The target is an acetolactate synthase from Roseobacteraceae, or possibly one domain of it. Its site is a patch of beta strands and adjoining loops, where aromatic and other nonpolar side chains lie among a few charged ones. The binder is a nanobody.

Target sequence: MAGLLAAPLAAAQQILPTSGLEIEHHDIIAQPPVWRVRYIAPHLAQDGVLYADVAGDMELLCTQDALARIVQDGGEPSQIVITLMSAPVVFGEMTPGVTQFFESYSVESDLCIWEAF

Starting nanobody: EVQLVESGGGLVQAGGSLRLSCAASGFTFRLYRMDWYRQAPGKQRVVVASIVRDIITFYSNSVKGRFTISRDNAKNTVYLQMNSLKPEDTAVYYCAAGDARAYTAGSADYWGQGTQVTVSS

A model of the two together, with the target as the first chain:
């Protein structure tokens, strides 16, 4: 019972990645063997935010949040795509004015491994 | 030098199909987002489809469900399959490339010269 409560605390509306910026979980889109886990990070709307500023955040989110959510839903992902969005986007639709960052990870032994593309 | 060369345009009847191709050179193709834009006479150039590496595709509402963007990284080529064509799809279609790590709709670093698509009623 205590382990389940710890998981809700870790998911208490916010993940504080290495950047210290506020990031909220949005949804999971299952396309087995690929899972897409999307997050809202409003600060991405600000000028000057670069991929390098958020790359560590996406890796942390994959390992410490997304994988657990997928497993909790009964999924067995071989690939996880992390998305950061400045505002909600309907999947696959172009939304003007919304900045997004994407990164893909392979999953081995409960770890997210960055895929050099 | 970066080159994007479109082909496959032409005249087609409404309801018909065309497949556009764009051959890319001068950059590491698989690392880039590839886009298709179109420009109708007297209008601004607008993006209609994007493919971010092999991760995700995006479509404008006007083409979603009718157009499919795809790529072949081994051939450095991006495609646009256009089905159920309408006279409103008449435009010059441009291939474009941009940063695959960050995405804002409508931004691109490199452009092709375009291929004409004309849809007759």
């Amino acid at each position: 019972m205590a382990g389940l409560l710890a998981a809700p605390l870790a998911a208490a509306q916010q993940i504080l990645p290495t950047s210290g910026l506020e990031i909220e979980h949005h949804d999971i889109i299952a396309q087995p063997p690929v899972w897409r886990v999307r997050y809202i990070a409003p600060h991405l709307a600000q000028d000057g935010v670069l991929y390098a500023d958020v790359a560590g955040d996406m890796e942390l989110l994959c390992t410490q949040d997304a994988l657990a959510r997928i497993v909790q839903d009964g999924g067995e992902p071989s690939q996880i795509v992390i998305t950061l969005m400045s505002a909600p986007v309907v999947f696959g639709e172009m939304t003007p004015g919304v900045t997004q960052f994407f990164e893909s990870y392979s999953v081995e032994s409960d770890l997210c491994i960055w895929e050099a593309f | 030098e970066v080159q994007l060369v479109e082909s496959g345009g032409g005249l087609v009847q409404a309801g018909g199909s065309l497949r556009l191709s764009c051959a890319a050179s001068g950059f590491t193709f698989r690392l880039y987002r590839m886009d298709w834009y179109r420009q109708a006479p007297g209008k601004q150039r607008v993006v209609v489809a994007s493919i971010v590496r092999d991760i995700i595709t995006f479509y404008s509402n006007s083409v979603k469900g009718r157009f499919t963007i795809s790529r072949d990284n081994a051939k450095n080529t991006v495609y646009l399959q256009m089905n159920s064509l309408k006279p409103e799809d008449t435009a010059v279609y441009y291939c474009a490339a941009g940063d695959a790590r960050a995405y804002t709709a409508g931004s691109a670093d490199y452009w092709g010269q375009g291929t004409q698509v004309t849809v007759s009623s």

Numbering runs sequentially along each chain and follows no antibody scheme. At the start, the nanobody's CDR2 covers target F102 and the loop from F91 to M94, CDR3 follows target T99 to F102, and CDR1 meets the target's terminal F117. All structures and effects described here are computed predictions, unverified by experiment. Each trial edits the running best, which begins as the starting nanobody.

Trial 1 combines R53P and F58R in CDR2 and is predicted to impair binding severely. Binder R53 had formed a salt bridge with target E103 and rested against F117, while binder F58 lay across target G92, M94, Q100 and F102. The variant has no reliable placement. Losing an ion pair and putting charge into a largely nonpolar patch are both plausible causes.

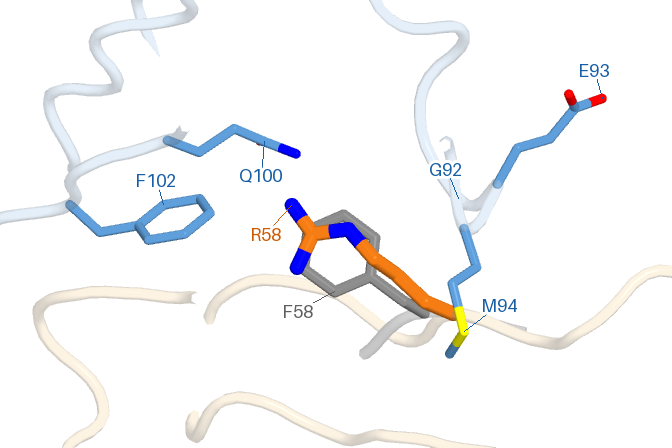
F58R beside target G92, E93, M94, Q100 and F102, with the old side chain gray, the new one orange and target residues blue. In every panel, a dashed line is a polar contact in that particular model; the text goes by what most predictions agree on, which may be fewer bonds.

With S50R in CDR2 and R101L in CDR3, trial 2 is expected to give a much weaker binder. Binder S50 had only grazed target M94, and binder R101 leaned on target Y51. No dependable complex emerges. Arginine may be too large or too charged for position 50, but the two effects cannot be separated.

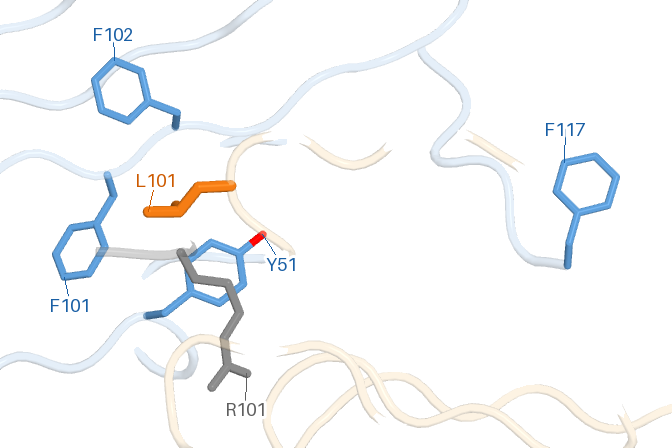
R101L with target Y51, F101, F102 and F117.

In trial 3, the CDR2 edits V52M and R53V are expected to reduce affinity sharply. The binding geometry becomes uncertain. Methionine could crowd target F102, which the compact binder V52 had touched, and valine at 53 cannot pair with the charge of target E103.

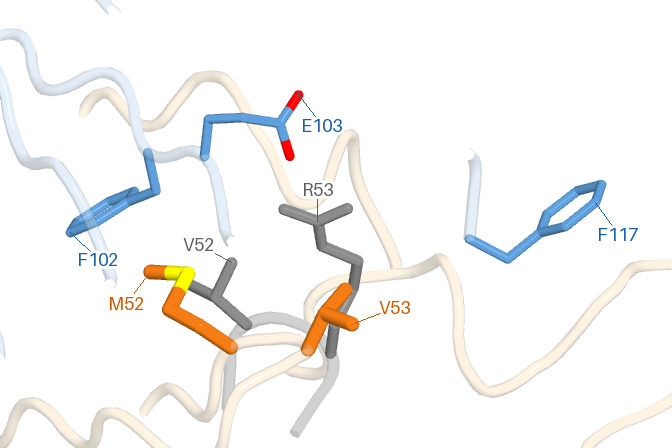
R53V and V52M near target F102, E103 and F117.

Trial 4, A105P in CDR3, is predicted to leave binding about the same. Alanine had no consistent partner, whereas proline settles against target M94. The added contact brings no evident benefit, and the edit is not kept.

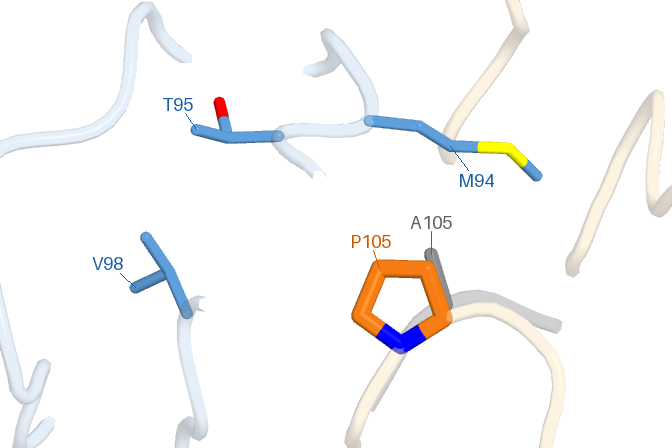
A105P beside target M94, T95 and V98.

R53I, alone in trial 5, is expected to reduce affinity. The salt bridge to target E103 and the packing against F117 give way to a glancing touch on target S104. Binder L31, I55 and I56 also lose contact with target F117, V81 and F91, respectively. This suggests that the arginine both matches a charge and helps seat the surrounding loops.

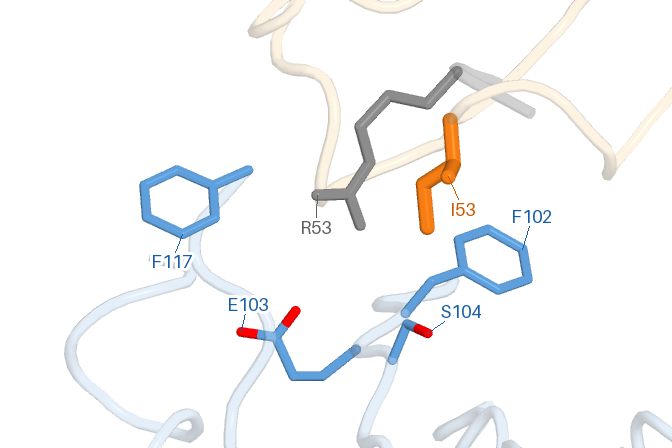
R53I with target F102, E103, S104 and F117.

Trial 6 makes S50D and is predicted to impair binding greatly. The serine had sat just within reach of target M94, and the variant cannot be placed with confidence. Stripping water from a charged group is costly, so this spot near a methionine may tolerate charge poorly, a reading that also fits S50R.

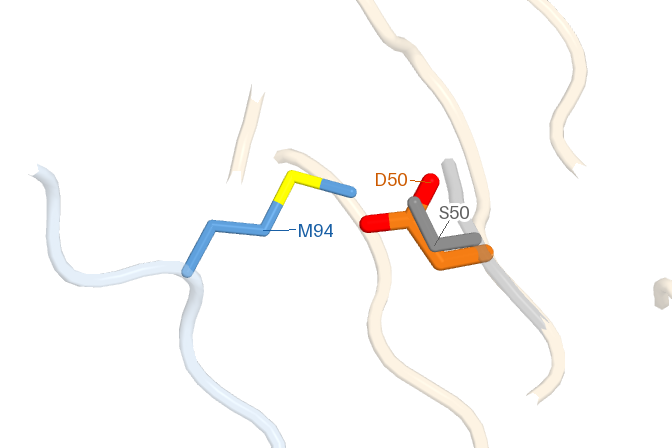
S50D next to target M94.

A much weaker binder is expected from trial 7, which joins F58Y in CDR2 to A100L in CDR3. Tyrosine adds a hydroxyl to the ring that lay against target M94 and F102, and leucine adds bulk where alanine only brushed target F117. Either might disturb the fit, but there is no trustworthy structure to show which.

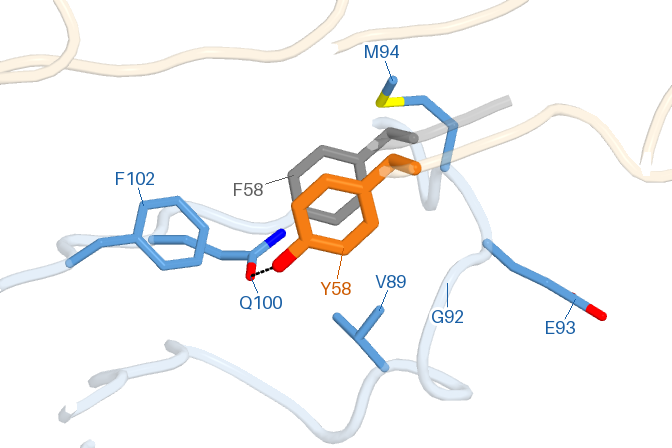
F58Y among target V89, G92, E93, M94, Q100 and F102.

Trial 8 pairs R30Y in CDR1 with Y59V in CDR2 and is expected to reduce affinity greatly. Binder R30 had packed against target F117 and hydrogen-bonded to its backbone, while binder Y59 made backbone-to-backbone hydrogen bonds with target G92 and M94. Valine could in principle keep those bonds, and with the variant's placement unresolved, the cause stays open.

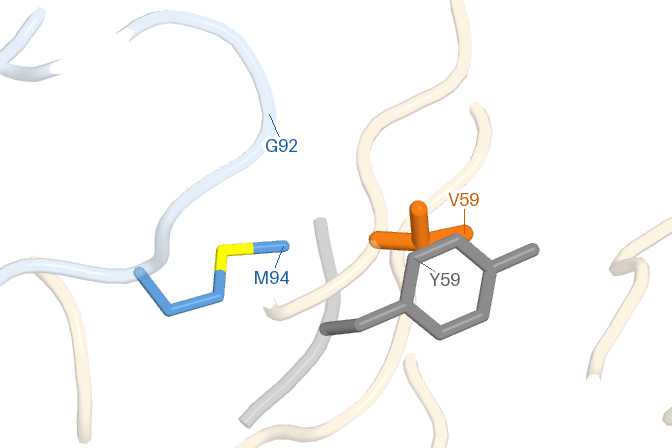
Y59V beside target G92 and M94.

The CDR3 edits R101L and A102G, in trial 9, are predicted to impair binding severely. The original residues had rested on target Y51 and F101, respectively, and no convincing arrangement replaces theirs. Glycine removes a methyl group and may loosen the loop, while leucine trades a long, polar-tipped side chain for a branched hydrocarbon.

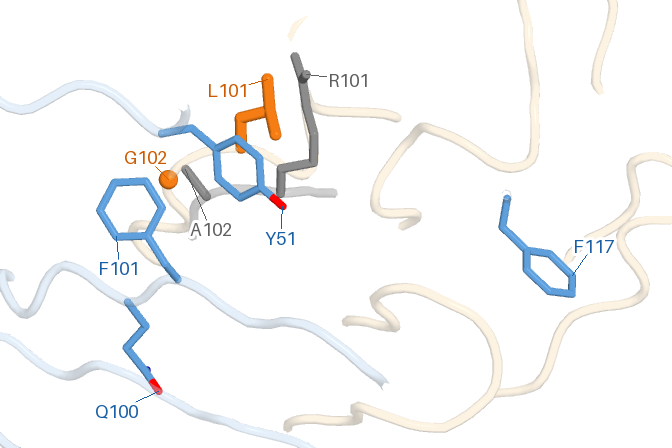
R101L and A102G with target Y51, Q100, F101 and F117.

Trial 10, with F58S and Y59M, is expected to yield a far weaker binder. The variant finds no clear seat on the target. Serine is probably too small and polar to cover target M94 and F102 as phenylalanine did, although the edit at 59 may contribute.

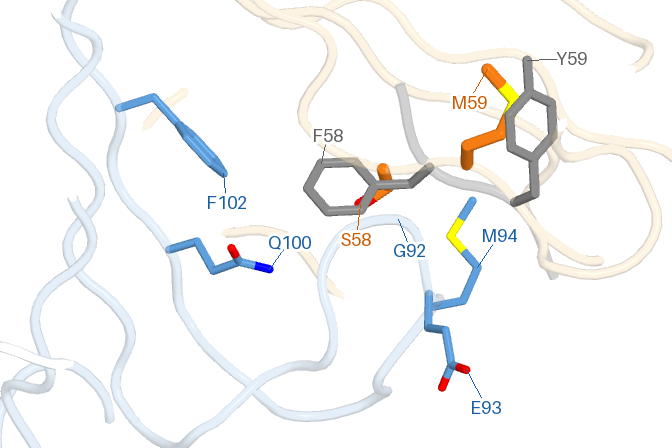
F58S and Y59M near target G92, E93, M94, Q100 and F102.

In trial 11, Y59K and R101T are expected to reduce affinity steeply. One alters the residue whose backbone pairs with target G92 and M94, and the other shortens the side chain that reached target Y51. The modelled complex is too uncertain to explain the loss. The starting nanobody remains the running best.

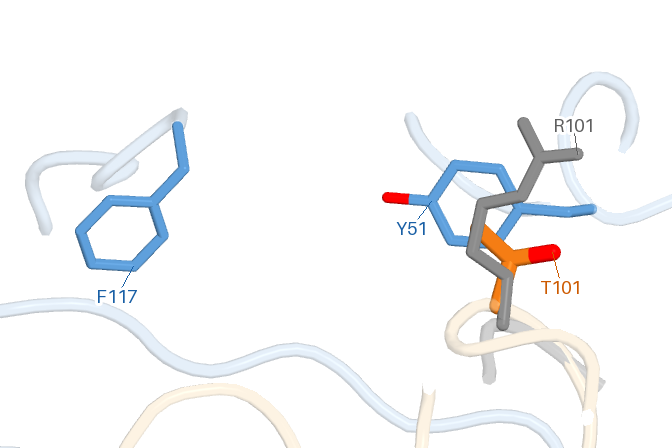
R101T with target Y51 and F117.

Trial 12 makes R101H and is predicted to improve binding. Histidine keeps the contact with target Y51, adds packing against F117 and forms a backbone-to-backbone hydrogen bond with target F102. A compact, flat ring seems to suit these aromatic neighbours better than arginine, and the leucine and threonine tried earlier offer no such ring. R101H is carried forward.

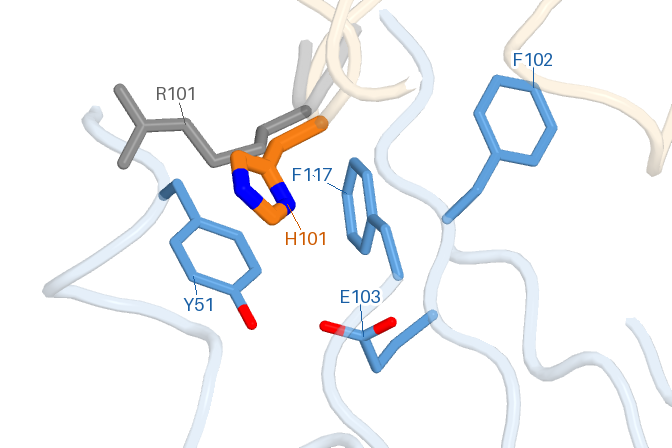
R101H among target Y51, F102, E103 and F117.

Y103F and A105P, together in CDR3 in trial 13, are expected to enhance affinity. Binder F103 retains its backbone bond to target Q100 and its packing against F102, and now also meets target M94. Binder P105 skims target M94, T95, P96 and V98. Elsewhere, binder R53 gains a hydrogen bond to the target F102 backbone, though binder K64 stops packing against target E93. Removing the hydroxyl may suit the nonpolar surface, but A105P was neutral only in an earlier background, so the credit belongs to the pair. Both are kept.

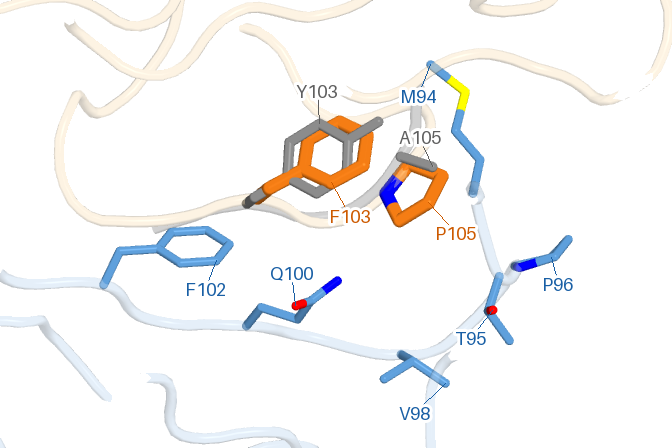
Y103F and A105P with target M94, T95, P96, V98, Q100 and F102.

Trial 14 introduces F58H and Y59Q and is expected to produce a much weaker binder. Binder F58 had covered target M94 and F102, and the binder Y59 backbone had bonded to target G92. No credible binding mode remains. Histidine may be too polar for this patch despite its ring, though glutamine's share is unknown.

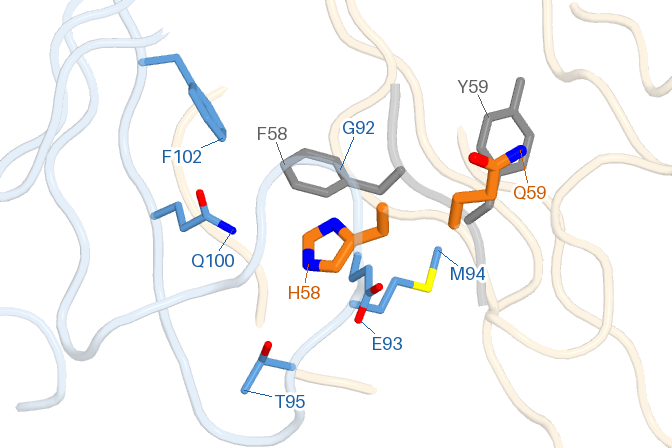
F58H and Y59Q, laid onto the earlier design's pose, with target G92, E93, M94, T95, Q100 and F102.

In trial 15, I56S in CDR2 and the reversion H101R are predicted to impair binding greatly. Serine gains a hydrogen bond to target R36 but gives up isoleucine's packing against target F91 and F102. Arginine keeps the backbone bond to target F102 yet loses contact with F117. Undoing trial 12 probably accounts for part of the loss, and uncovering the two phenylalanines may add to it.

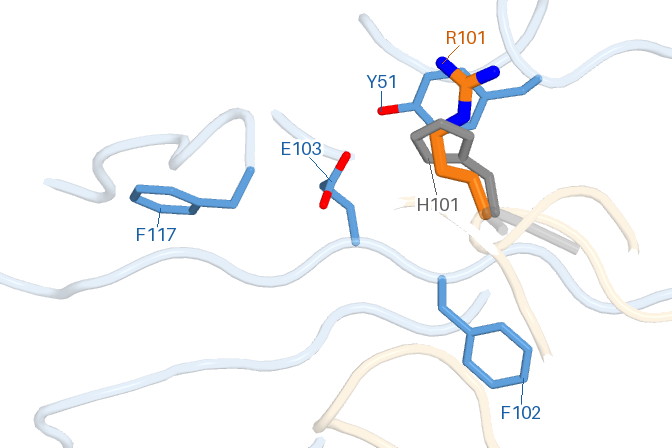
H101R beside target Y51, F102, E103 and F117.

A stronger binder is expected from trial 16, which combines I56M and F58I. Methionine preserves the packing against target F91 and F102. Isoleucine holds on to target M94 and F102 while exchanging G92 and Q100 for E93. Binder I55 gains contacts with target E103 and S104, and binder S60 with target M94, although binder R30 and F103 lose some packing. The pair may let CDR2 settle more snugly, and position 58 evidently need not be aromatic in this setting. Both edits join the running best.

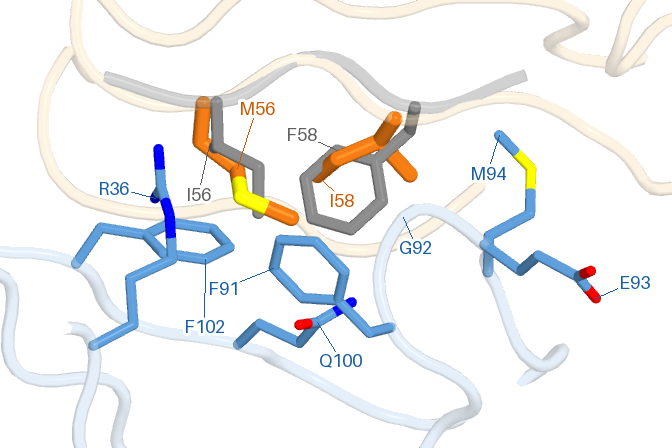
F58I and I56M among target R36, F91, G92, E93, M94, Q100 and F102.

Trial 17, with M56S and A100R, is expected to reduce affinity. Serine still touches target F102 but no longer reaches F91. Binder A100 had come to rest against target F117, whereas arginine only grazes that residue and A116, and binder H101 loses its contact with target F117 too. Thinner coverage of the aromatic residues is a likely explanation.

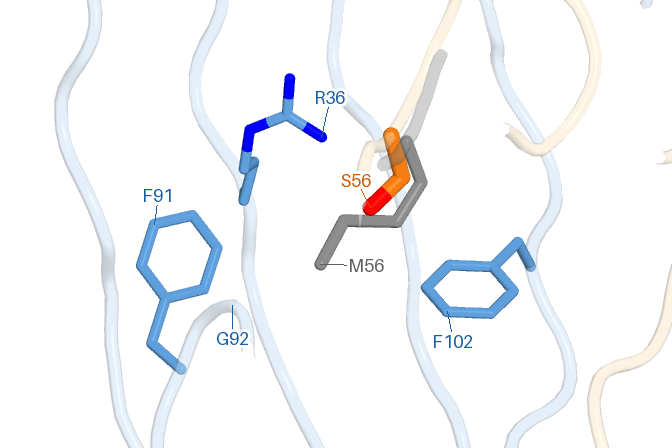
M56S with target R36, F91, G92 and F102.

Y59N and P105I, in trial 18, are predicted to impair binding. Asparagine keeps the backbone bond to target G92 and adds one to M94, and isoleucine packs against target M94 and P96. However, binder I55 loses its contacts with target F102, E103 and S104. The gains along the target's loop may come at the expense of the fit along its strand.

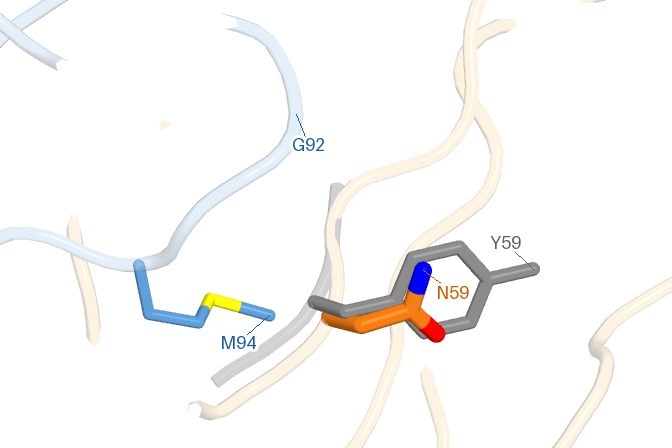
Y59N beside target G92 and M94.

Trial 19 couples L31W in CDR1 with F103L and is expected to give a weaker binder. Tryptophan maintains packing against target F117 and adds a hydrogen bond to its backbone, while leucine retains the contacts with target M94 and Q100. Binder I55 and S60 lose contact with target E103 and M94, respectively, but binder Y59 and P105 gain interactions. These mixed changes do not clearly explain the result.

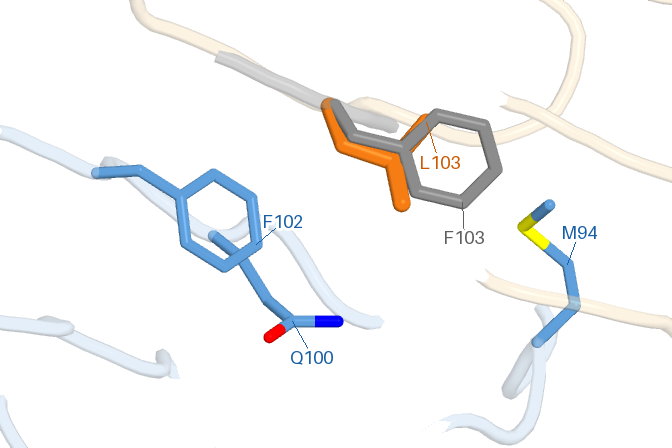
F103L with target M94, Q100 and F102.

The overall best is the design from trial 16. It carries I56M, F58I, R101H, Y103F and A105P, and is expected to be a much stronger binder than the starting nanobody.

Final nanobody: EVQLVESGGGLVQAGGSLRLSCAASGFTFRLYRMDWYRQAPGKQRVVVASIVRDIMTIYSNSVKGRFTISRDNAKNTVYLQMNSLKPEDTAVYYCAAGDAHAFTPGSADYWGQGTQVTVSS

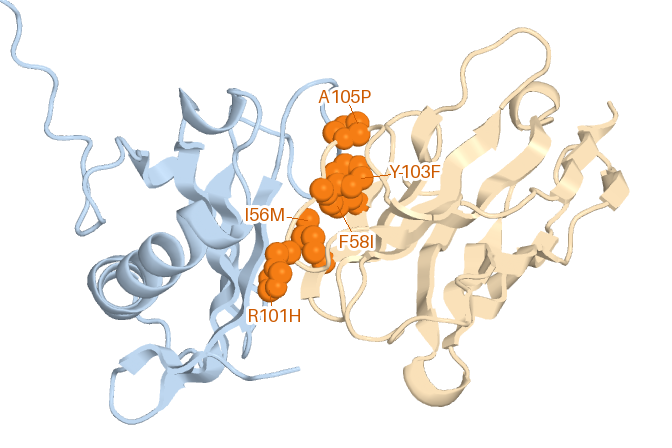
The whole final complex, with the target pale blue, the binder pale orange and the side chains that differ from the start as orange spheres.

The predictions favor a binder that covers target F91, M94 and F102 with nonpolar side chains. CDR2 supplies most of them through V52, I55, M56 and I58, helped by framework V47 and by F103 in CDR3, which is favored together with P105. At binder position 101 the preference is for histidine, whose ring meets target Y51 and F117. At 53 it is for arginine, which pairs with target E103. Single edits support both of these choices.

Around this core, the favored design keeps backbone hydrogen bonds from binder Y59, H101 and F103 to target G92, F102 and Q100, respectively. Binder K64 forms a salt bridge with target E93, and binder R30 and L31 hold target F117.

The predictions argue against charge at binder position 50 and against replacing R53. Less certainly, because the edits came in pairs, they disfavor serine at 56, polar groups at 58, bulk at 100 and replacement of Y59. An extra local contact is not enough in itself, and is best judged by what happens to the packing across the rest of the site.